The starting design was an 88-residue, four-helix minibinder, modelled against a mostly helical surface of a Uvr/rep helicase from Glomeromycetes.

Target sequence: MLSELEVLIIELEAKEKARRAELEARILKLEQDQAERETRCIQIAKEILNEEPIIEYRPPFLDGLELDAFFQKYRIALEVQGAQHRFHSTSWYKDVKKLEDVVNSDRQKRCICLDSGIFLIEVWYDQNPKIVIPERIRKIKEFVCLVSKNFDTIVL

Starting binder sequence: GLKELYKKAEELDENDLFTAFRMLISSLYDPELAKELKKLGSKLYPYFESGDDDDPYDPDNPENKKEALKKFLRFVLNIVEEDKKRRR

In silico complex, binder last:
């Protein structure tokens, strides 16, 4: 009777430990996938702009917020948005308060960039960066270059 | 000149038009003019930020919203050109 219960408890504890290990491995893989996606997006932008960006840019005017990359010459900021920004019902964001903090942070970042004259490019989880990034960056680059030529002023 | 700038500005999406406006204002030599144009743009931005189709300022005509932004940017470009000519 007691030994059967003790065996059951050991089995339940082992299952819970295995489940936690599986969840931790899945989280790690998602973090690695996000980092790889950020690197790829940044590389695409670097090739078009021919400029080395400031990585993980955290200037004072962002009030502690961070941009994934900032291309200073063209005033272009790049944000690679992960799946966590889209899925409030996932295991990551069952806490409504945590989701609310992410959404508010994203809104603040957009407002600050706009007010500062920084072109914010957000690449969402479900977008192809090889399509989205080149098309928008080319238009911005051409406009900024033309402004500089016409006004003989470097605002960048 | 300015004609080519207008054409390139028309290729920008809505958020980039606002960003371009802010960038151009920051290039002005006259700080009071820059301050007044920033105030004007700030009054316009909430109407363009809304995604609600029932917004009474832009419920039926999203193209009019974008066209107004283009006209405002052209106005700002003219002001910047005049400011640069008179900096002497």
């Amino acid at each position: 009777m007691l030994s059967e219960l003790e065996v059951l408890i050991i089995e339940l504890e082992a299952k819970e430990k295995a489940r936690r290990a599986e969840l931790e491995a899945r989280i790690l893989k998602l973090e690695q996938d996000q980092a790889e996606r950020e690197t790829r997006c940044i590389q695409i932008a670097k090739e078009i702009l021919n400029e080395e960006p400031i990585i993980e840019y955290r200037p004072p005017f962002l009030d502690g917020l961070e941009l994934d990359a900032f291309f200073q010459k063209y005033r272009i900021a790049l944000e690679v948005q992960g799946a966590q920004h889209r899925f409030h019902s996932t295991s990551w964001y069952k806490d409504v308060k945590k989701l609310e903090d992410v959404v508010n942070s994203d809104r603040q970042k957009r407002c600050i960039c706009l007010d500062s004259g920084i072109f914010l490019i957000e690449v969402w989880y479900d977008q192809n960066p090889k399509i989205v990034i080149p098309e928008r960056i080319r238009k911005i680059k051409e406009f900024v270059c033309l402004v500089s030529k016409n006004f003989d002023t470097i605002v960048l | 000149g300015l004609k080519e700038l207008y054409k390139k500005a028309e290729e920008l999406d809505e958020n980039d038009l606002f960003t371009a406006f802010r960038m151009l204002i920051s290039s002005l030599y006259d700080p009071e003019l820059a301050k007044e144009l920033k105030k004007l743009g700030s009054k316009l931005y909430p109407y363009f930020e809304s995604g609600d189709d029932d917004d009474p300022y832009d419920p039926d005509n999203p193209e009019n919203k974008k066209e107004a932004l283009k006209k405002f940017l052209r106005f700002v470009l003219n002001i910047v050109e005049e400011d640069k000519k008179r900096r002497r």

The binder's first two helices and the loop between them made most of the interface. Leu5, Ala9, Leu12, Ala20 and Met23 surrounded target Phe143, part of a hydrophobic patch that included Phe119, Ile140 and Val147. Binder Asp13 and Asp16 formed salt bridges with target Arg136, and binder Arg22 with target Asp115. The third helix reached target Leu114 through Tyr45, while the fourth lay against target Phe151. Throughout, residues numbered above 100 belong to the target.

All structures and binding outcomes here were predicted by computer, not measured. Each mutant was built from and compared with the template, meaning the best design up to that point.

## Mutant 1

Leu5Lys, Asp13Glu and Ala20Phe gave a large predicted loss. The binder could no longer be placed reliably, so only the old contacts offered clues. Leu5 and Ala20 had both touched target Phe143, and the changes probably brought a charge and a bulky ring into a closely fitted, nonpolar region.

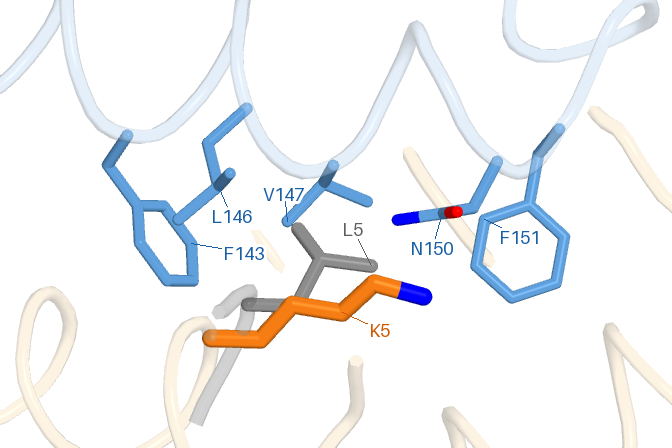
Leu5Lys beside target Phe143, Leu146, Val147 and Phe151, with the old side chain gray, the new one orange and target residues blue. Each close-up shows one of several predicted models, with close polar atoms joined by dashes; a bond that most other predictions lack is treated as absent in the text.

## Mutant 2

With Asp16Val, Phe18Met and Ala20Ser, predicted affinity fell sharply, and no dependable complex emerged. Valine could not keep the salt bridge to target Arg136, and serine put a hydroxyl where alanine had met two phenylalanines. Either may have been costly, as may removing the ring beside target Leu114.

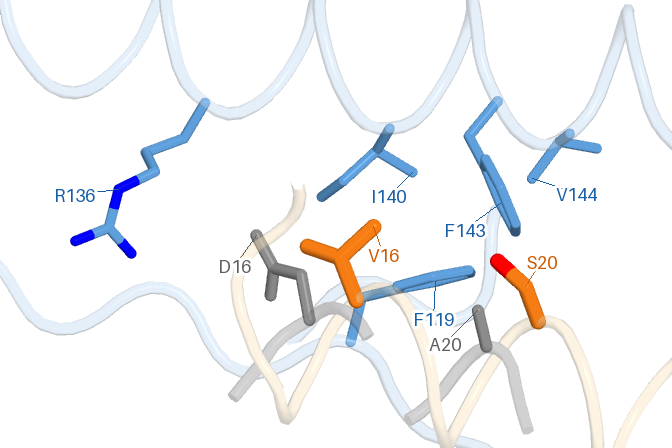
Asp16Val and Ala20Ser with target Phe119, Arg136, Ile140 and Phe143.

## Mutant 3

The mutant carrying Asp13Trp, Phe18Met and Val80Trp was predicted to bind far worse. Its position on the target was uncertain. Tryptophan, the largest side chain, replaced both a charged partner of target Arg136 and a compact neighbour of target Phe151, suggesting lost attraction, crowding or both.

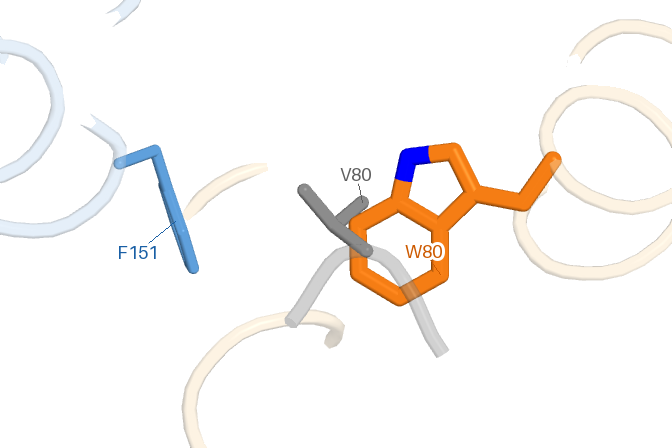
Val80Trp near target Phe151, with the mutant laid onto the template's pose.

## Mutant 4

Leu2Gln, Ala20Leu and Glu81Pro made the modelled interface deteriorate severely, leaving no clear binding arrangement. Leu2 had only grazed the target, so the other changes were likelier causes. Leucine may have overfilled the space beside target Phe119 and Phe143, while proline, which lacks a backbone amide hydrogen, could have disrupted the binder's fourth helix.

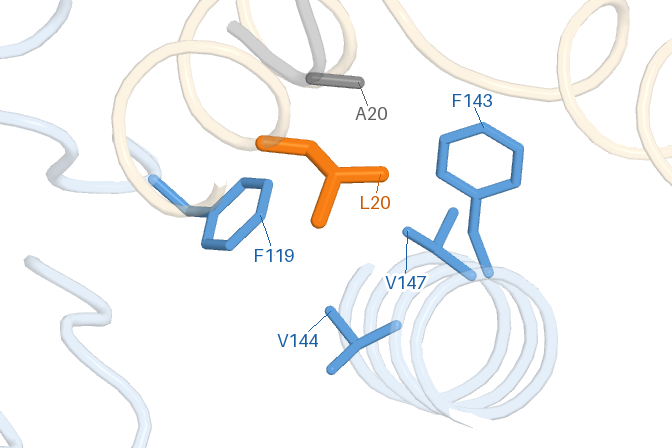
Ala20Leu with target Phe119, Phe143, Val144 and Val147.

## Mutant 5

Pairing Leu5Trp with Asp16Ser greatly decreased predicted affinity. No trustworthy placement remained. Leu5 had nestled among target Phe143, Leu146, Val147 and Phe151, where an indole ring may not have fitted, and serine lacked the charge that had paired Asp16 with target Arg136.

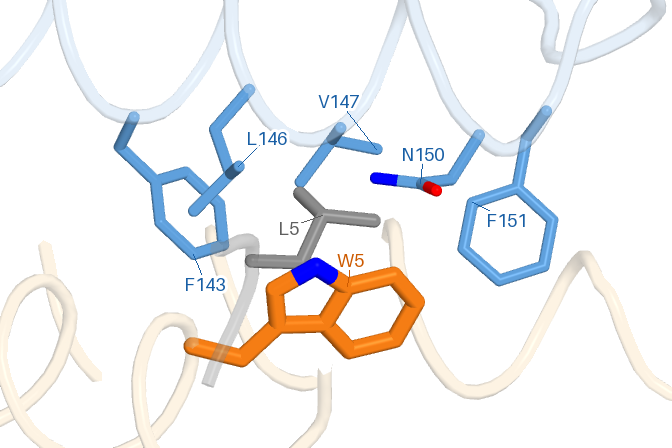
Leu5Trp among target Phe143, Leu146, Val147 and Phe151.

## Mutant 6

Asp13Asn and Thr19Val produced a predicted gain. Valine resembles threonine in shape but has a methyl in place of the hydroxyl. It kept the contacts with target Gly117, Ile118 and Phe119 and added Leu114, plausibly suiting this nonpolar surface better. Asn13 only brushed target Arg136, so the former salt bridge appeared dispensable in this pairing. Both changes entered the template, their separate contributions unknown.

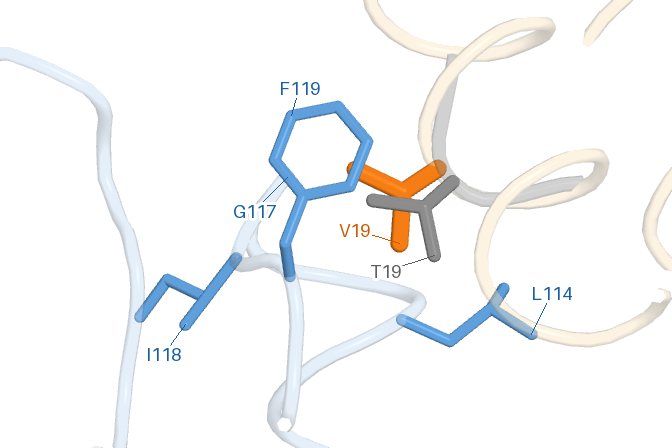
Thr19Val with target Leu114, Gly117, Ile118 and Phe119.

## Mutant 7

After Leu12Val, Ala20Leu and Met23Leu, predicted affinity fell steeply, and the complex was poorly defined. All three original residues had touched target Phe143. Since their replacements were also hydrophobic, shape was the probable difficulty: valine shortened the reach of position 12, while the leucines enlarged position 20 and put a branch in place of flexible methionine.

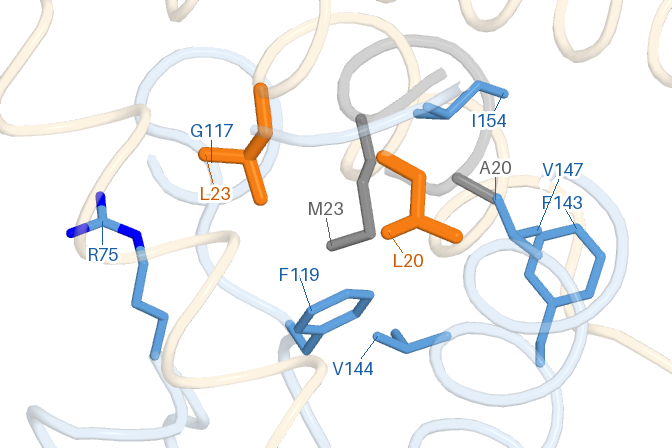
Met23Leu and Ala20Leu with target Phe119, Phe143, Val144 and Val147.

## Mutant 8

The modelled interface deteriorated with Arg22Gln and Ser26Asn. Position 22 made only light contact around target Leu114 and Asp115 before and after, and position 26 had no lasting partner. Removing a positive charge near Asp115 may have mattered, and binder Leu24 lost touch with target Phe143, but the contacts gave no firm explanation.

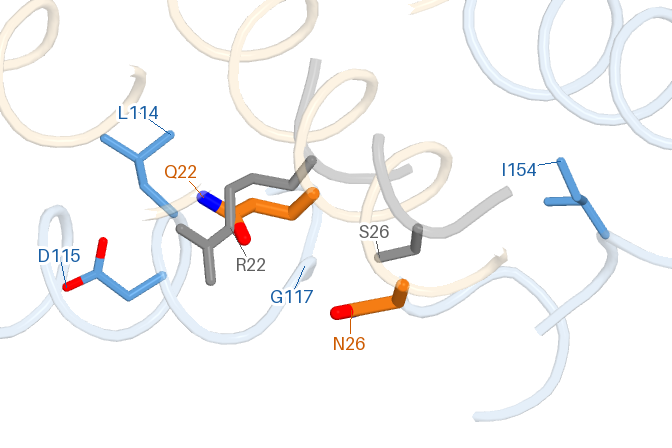
Arg22Gln and Ser26Asn with target Leu114, Asp115, Gly117 and Ile154.

## Mutant 9

Predicted affinity rose with Lys8Ala, Asp16Glu and Tyr45Phe. Ala8 gave up a salt bridge to target Glu142 and contact with Leu146, meeting Phe143 instead. Glu16, longer by a methylene, preserved the bridge to target Arg136 and the contacts with Phe119 and Ile140. Phe45 had no persistent partner in this model.

Nearby, binder Glu11 traded its proximity to the like-charged target Glu142 for a salt bridge with Lys139 and a backbone hydrogen bond to Arg136. Better charge pairing may therefore have helped, though no single change could be credited. All three were carried forward.

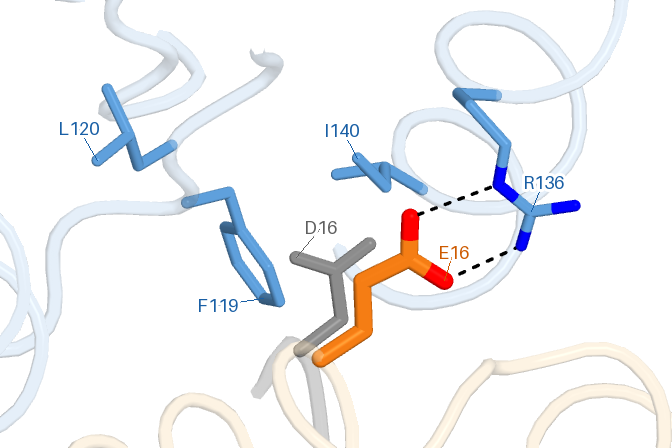
Asp16Glu with target Phe119, Leu120, Arg136 and Ile140.

## Mutant 10

Leu5Tyr, Val19Ile and Leu77Ile brought a large predicted loss, with no reliable structure of the complex. Tyrosine may have been too bulky for the site beside target Phe143, as suspected for tryptophan. Extra volume near target Phe119 and altered branching near Phe151 could also have contributed.

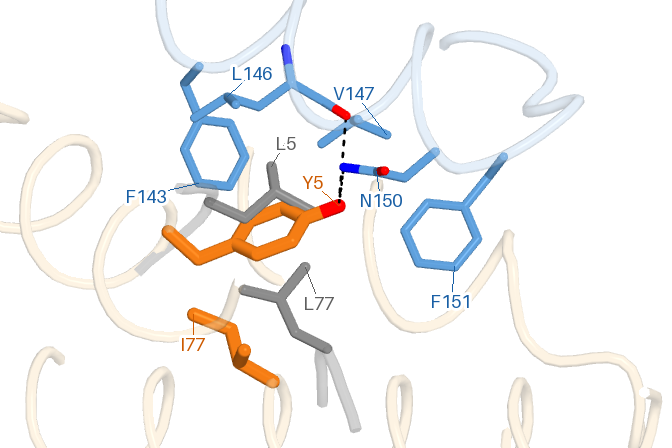
Leu5Tyr and Leu77Ile with target Phe143, Leu146, Val147 and Phe151.

## Mutant 11

With Leu2Glu and Ala20Leu, the design was predicted to bind much worse. It found no convincing position on the target. Leu2 had been peripheral, whereas Ala20 had rested directly on target Phe143, which again pointed to crowding at position 20 without excluding an effect of the new charge.

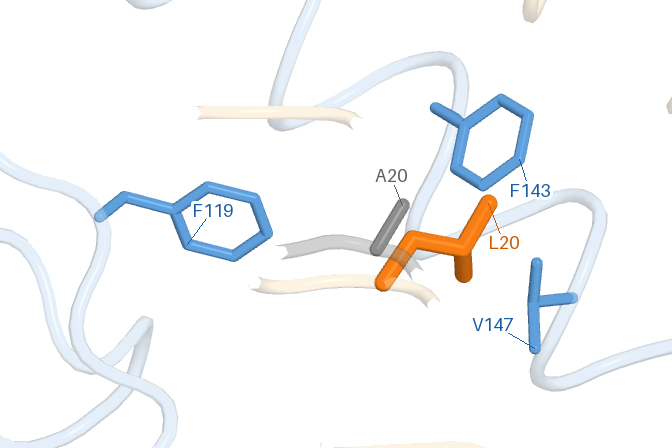
Ala20Leu beside target Phe119, Phe143 and Val147.

## Mutant 12

Glu4Arg and Leu12Pro sharply decreased predicted affinity and left the binding geometry unresolved. Leu12 had reached from its loop to target Ile140 and Phe143, and proline probably shortened that reach while constraining the backbone. The charge reversal beside target Leu146 could not be assessed separately.

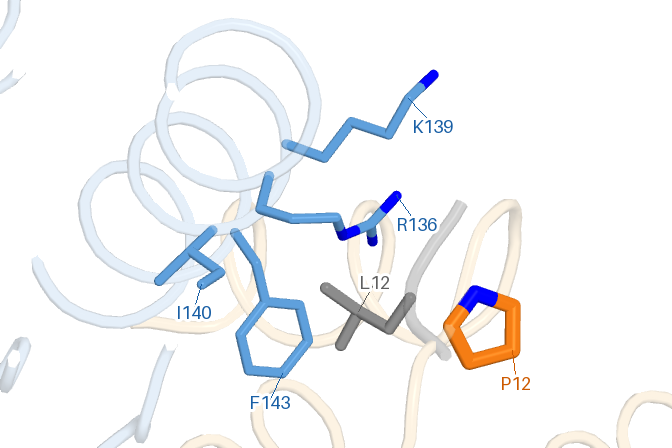
Leu12Pro laid onto the template's pose, with target Arg136, Lys139, Ile140 and Phe143.

## Mutant 13

Combining Leu5Tyr, Glu16Arg and Ala20Ile caused the modelled interface to deteriorate greatly. No new contacts could be trusted, but the old ones suggested two problems. Arginine at position 16 would have faced the like charge of target Arg136, and both other changes added bulk around Phe143.

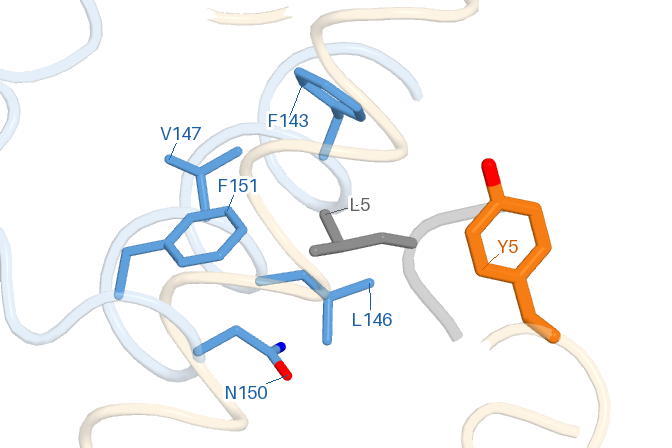
Leu5Tyr laid onto the template's pose, with target Phe143, Leu146, Val147 and Phe151.

## Mutant 14

With Ser42Arg and Pro46Asp, the modelled interface improved. Neither original residue in the third helix had engaged the target consistently. Arg42 now lay against target Cys111 and formed a salt bridge with Asp115, while binder Arg22 exchanged its own bridge to Asp115 for a hydrogen bond to that residue's backbone. Asp46 found no regular partner, although replacing proline may have steadied the helix. Both changes joined the template.

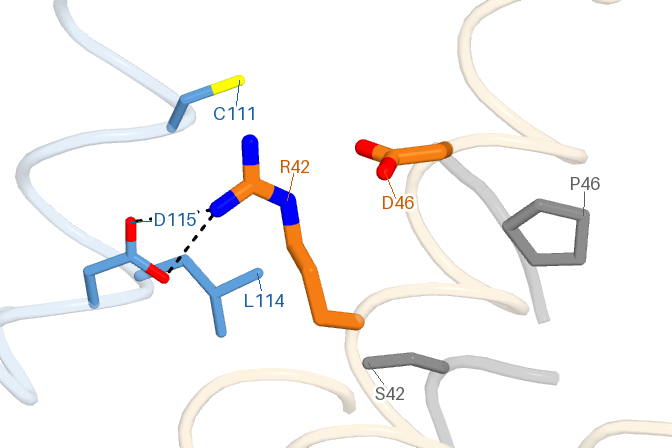
Ser42Arg and Pro46Asp with target Cys111, Leu114 and Asp115.

## Mutant 15

Asn15Gln and Glu81Tyr led to a predicted loss. Tyr81 gained contact with target Phe151, but Gln15 only skimmed Arg110, against which asparagine had rested. Binder Leu5 and Leu24 also parted from target Phe143, and Met23 from Val144. New contacts at the edge apparently failed to compensate for looser packing at the centre.

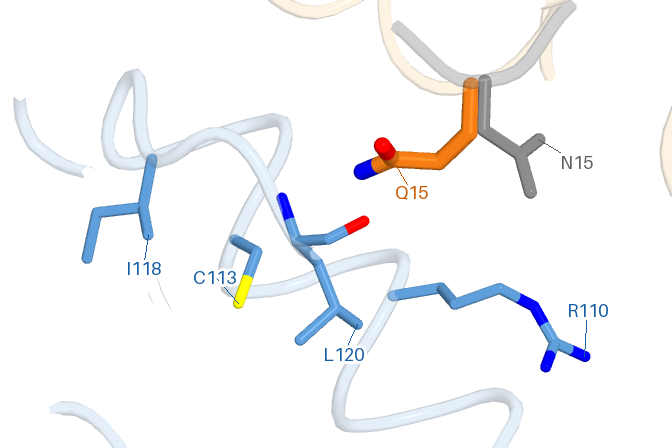
Asn15Gln with target Arg110, Cys113, Ile118 and Leu120.

## Mutant 16

Predicted affinity decreased with Arg22Tyr and Lys84Phe. Tyr22 retained the hydrogen bond to the backbone of target Asp115 and spread onto Ser116 and Gly117, but carried no positive charge. Phe84 stayed against target Phe151 while losing lysine's hydrogen bond to the Asn150 backbone, and binder Phe18 left target Leu114. These losses may have outweighed the added aromatic surface.

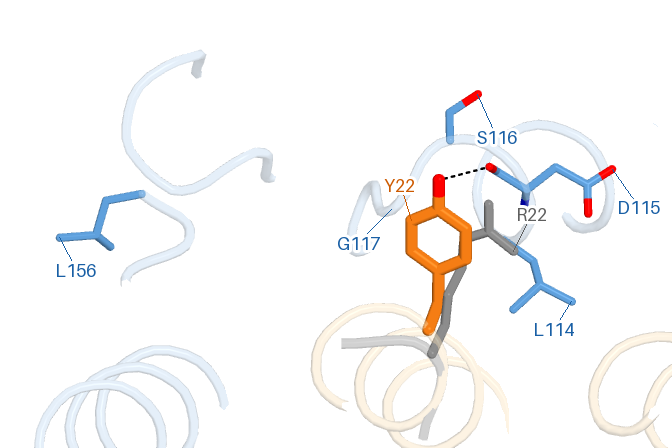
Arg22Tyr with target Leu114, Asp115, Ser116 and Gly117.

## Mutant 17

Leu5Ile and Asn15Gln left predicted affinity essentially unchanged. Ile5 kept leucine's hydrophobic partners and also reached target Asn150, while Gln15 maintained contact with Arg110. Position 5 thus seemed to accept an aliphatic residue of equal size, and the tolerance of Gln15 here cast suspicion on Glu81Tyr in mutant 15. The template was retained.

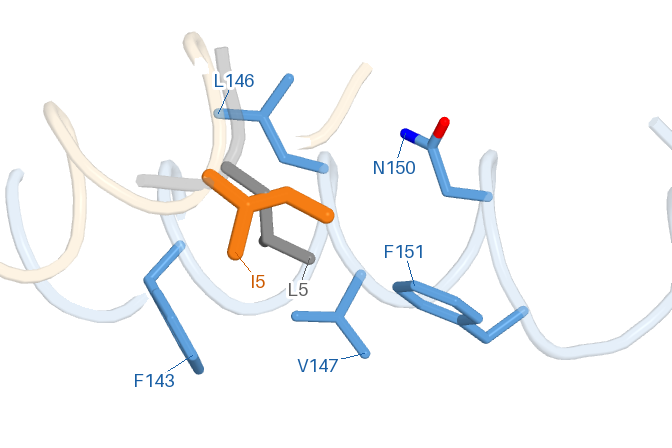
Leu5Ile among target Phe143, Leu146, Val147, Asn150 and Phe151.

## Mutant 18

The mutant bearing Ala20Val and Arg22Asn was predicted to bind far worse. Val20 touched target Phe119 as well as Phe143, but binder Leu12 lost Ile140, and Met23 lost Val144 and Val147, as though the larger residue had wedged its neighbours away. Asn22 left target Asp115 and hydrogen-bonded to the Leu114 backbone. Either change could have driven the loss, which new contacts with target Arg107 and Phe151 did not offset.

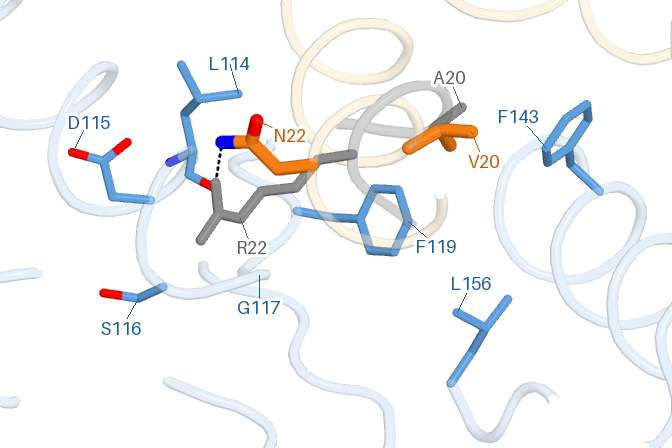
Arg22Asn and Ala20Val with target Leu114, Asp115, Phe119 and Phe143.

## The resulting design

Mutant 14 was the best design overall and was predicted to bind far better than the start. It carried Lys8Ala, Asp13Asn, Asp16Glu, Thr19Val, Ser42Arg, Tyr45Phe and Pro46Asp.

Final binder sequence: GLKELYKAAEELNENELFVAFRMLISSLYDPELAKELKKLGRKLFDYFESGDDDDPYDPDNPENKKEALKKFLRFVLNIVEEDKKRRR

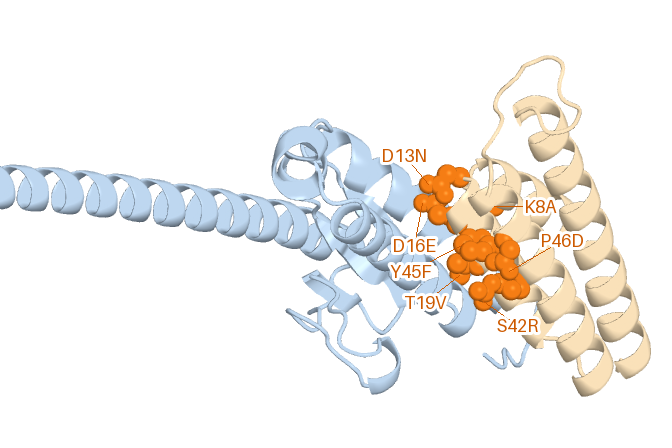
The final complex, with the target pale blue, the binder pale orange and side chains that differ from the start as orange spheres.

The predictions favored a closely fitted hydrophobic centre around target Phe143 and Phe119. On the binder, this meant leucine or isoleucine at position 5, alanine at 8, 9 and 20, leucine at 12 and 24, valine at 19 and methionine at 23. In the final model, binder Phe18 and Phe45 covered target Leu114 on one side, while Val80 and Lys84 met Phe151 on the other.

Around that centre, the predictions favored complementary charges: an acidic residue at binder position 16 for target Arg136, Glu11 for Lys139, Glu49 for Arg110, and arginines at 22 and 42 around Asp115.

Because changes always came in groups, preferences at single positions remained inferences. The predictions weighed against aromatic or positively charged residues at position 5, shortening Leu12, removing the acid at 16 or the arginine at 22, and introducing proline into the contact loop or fourth helix. The most repeated warning concerned Ala20, where every replacement tried, whether polar or larger and hydrophobic, accompanied a large predicted loss.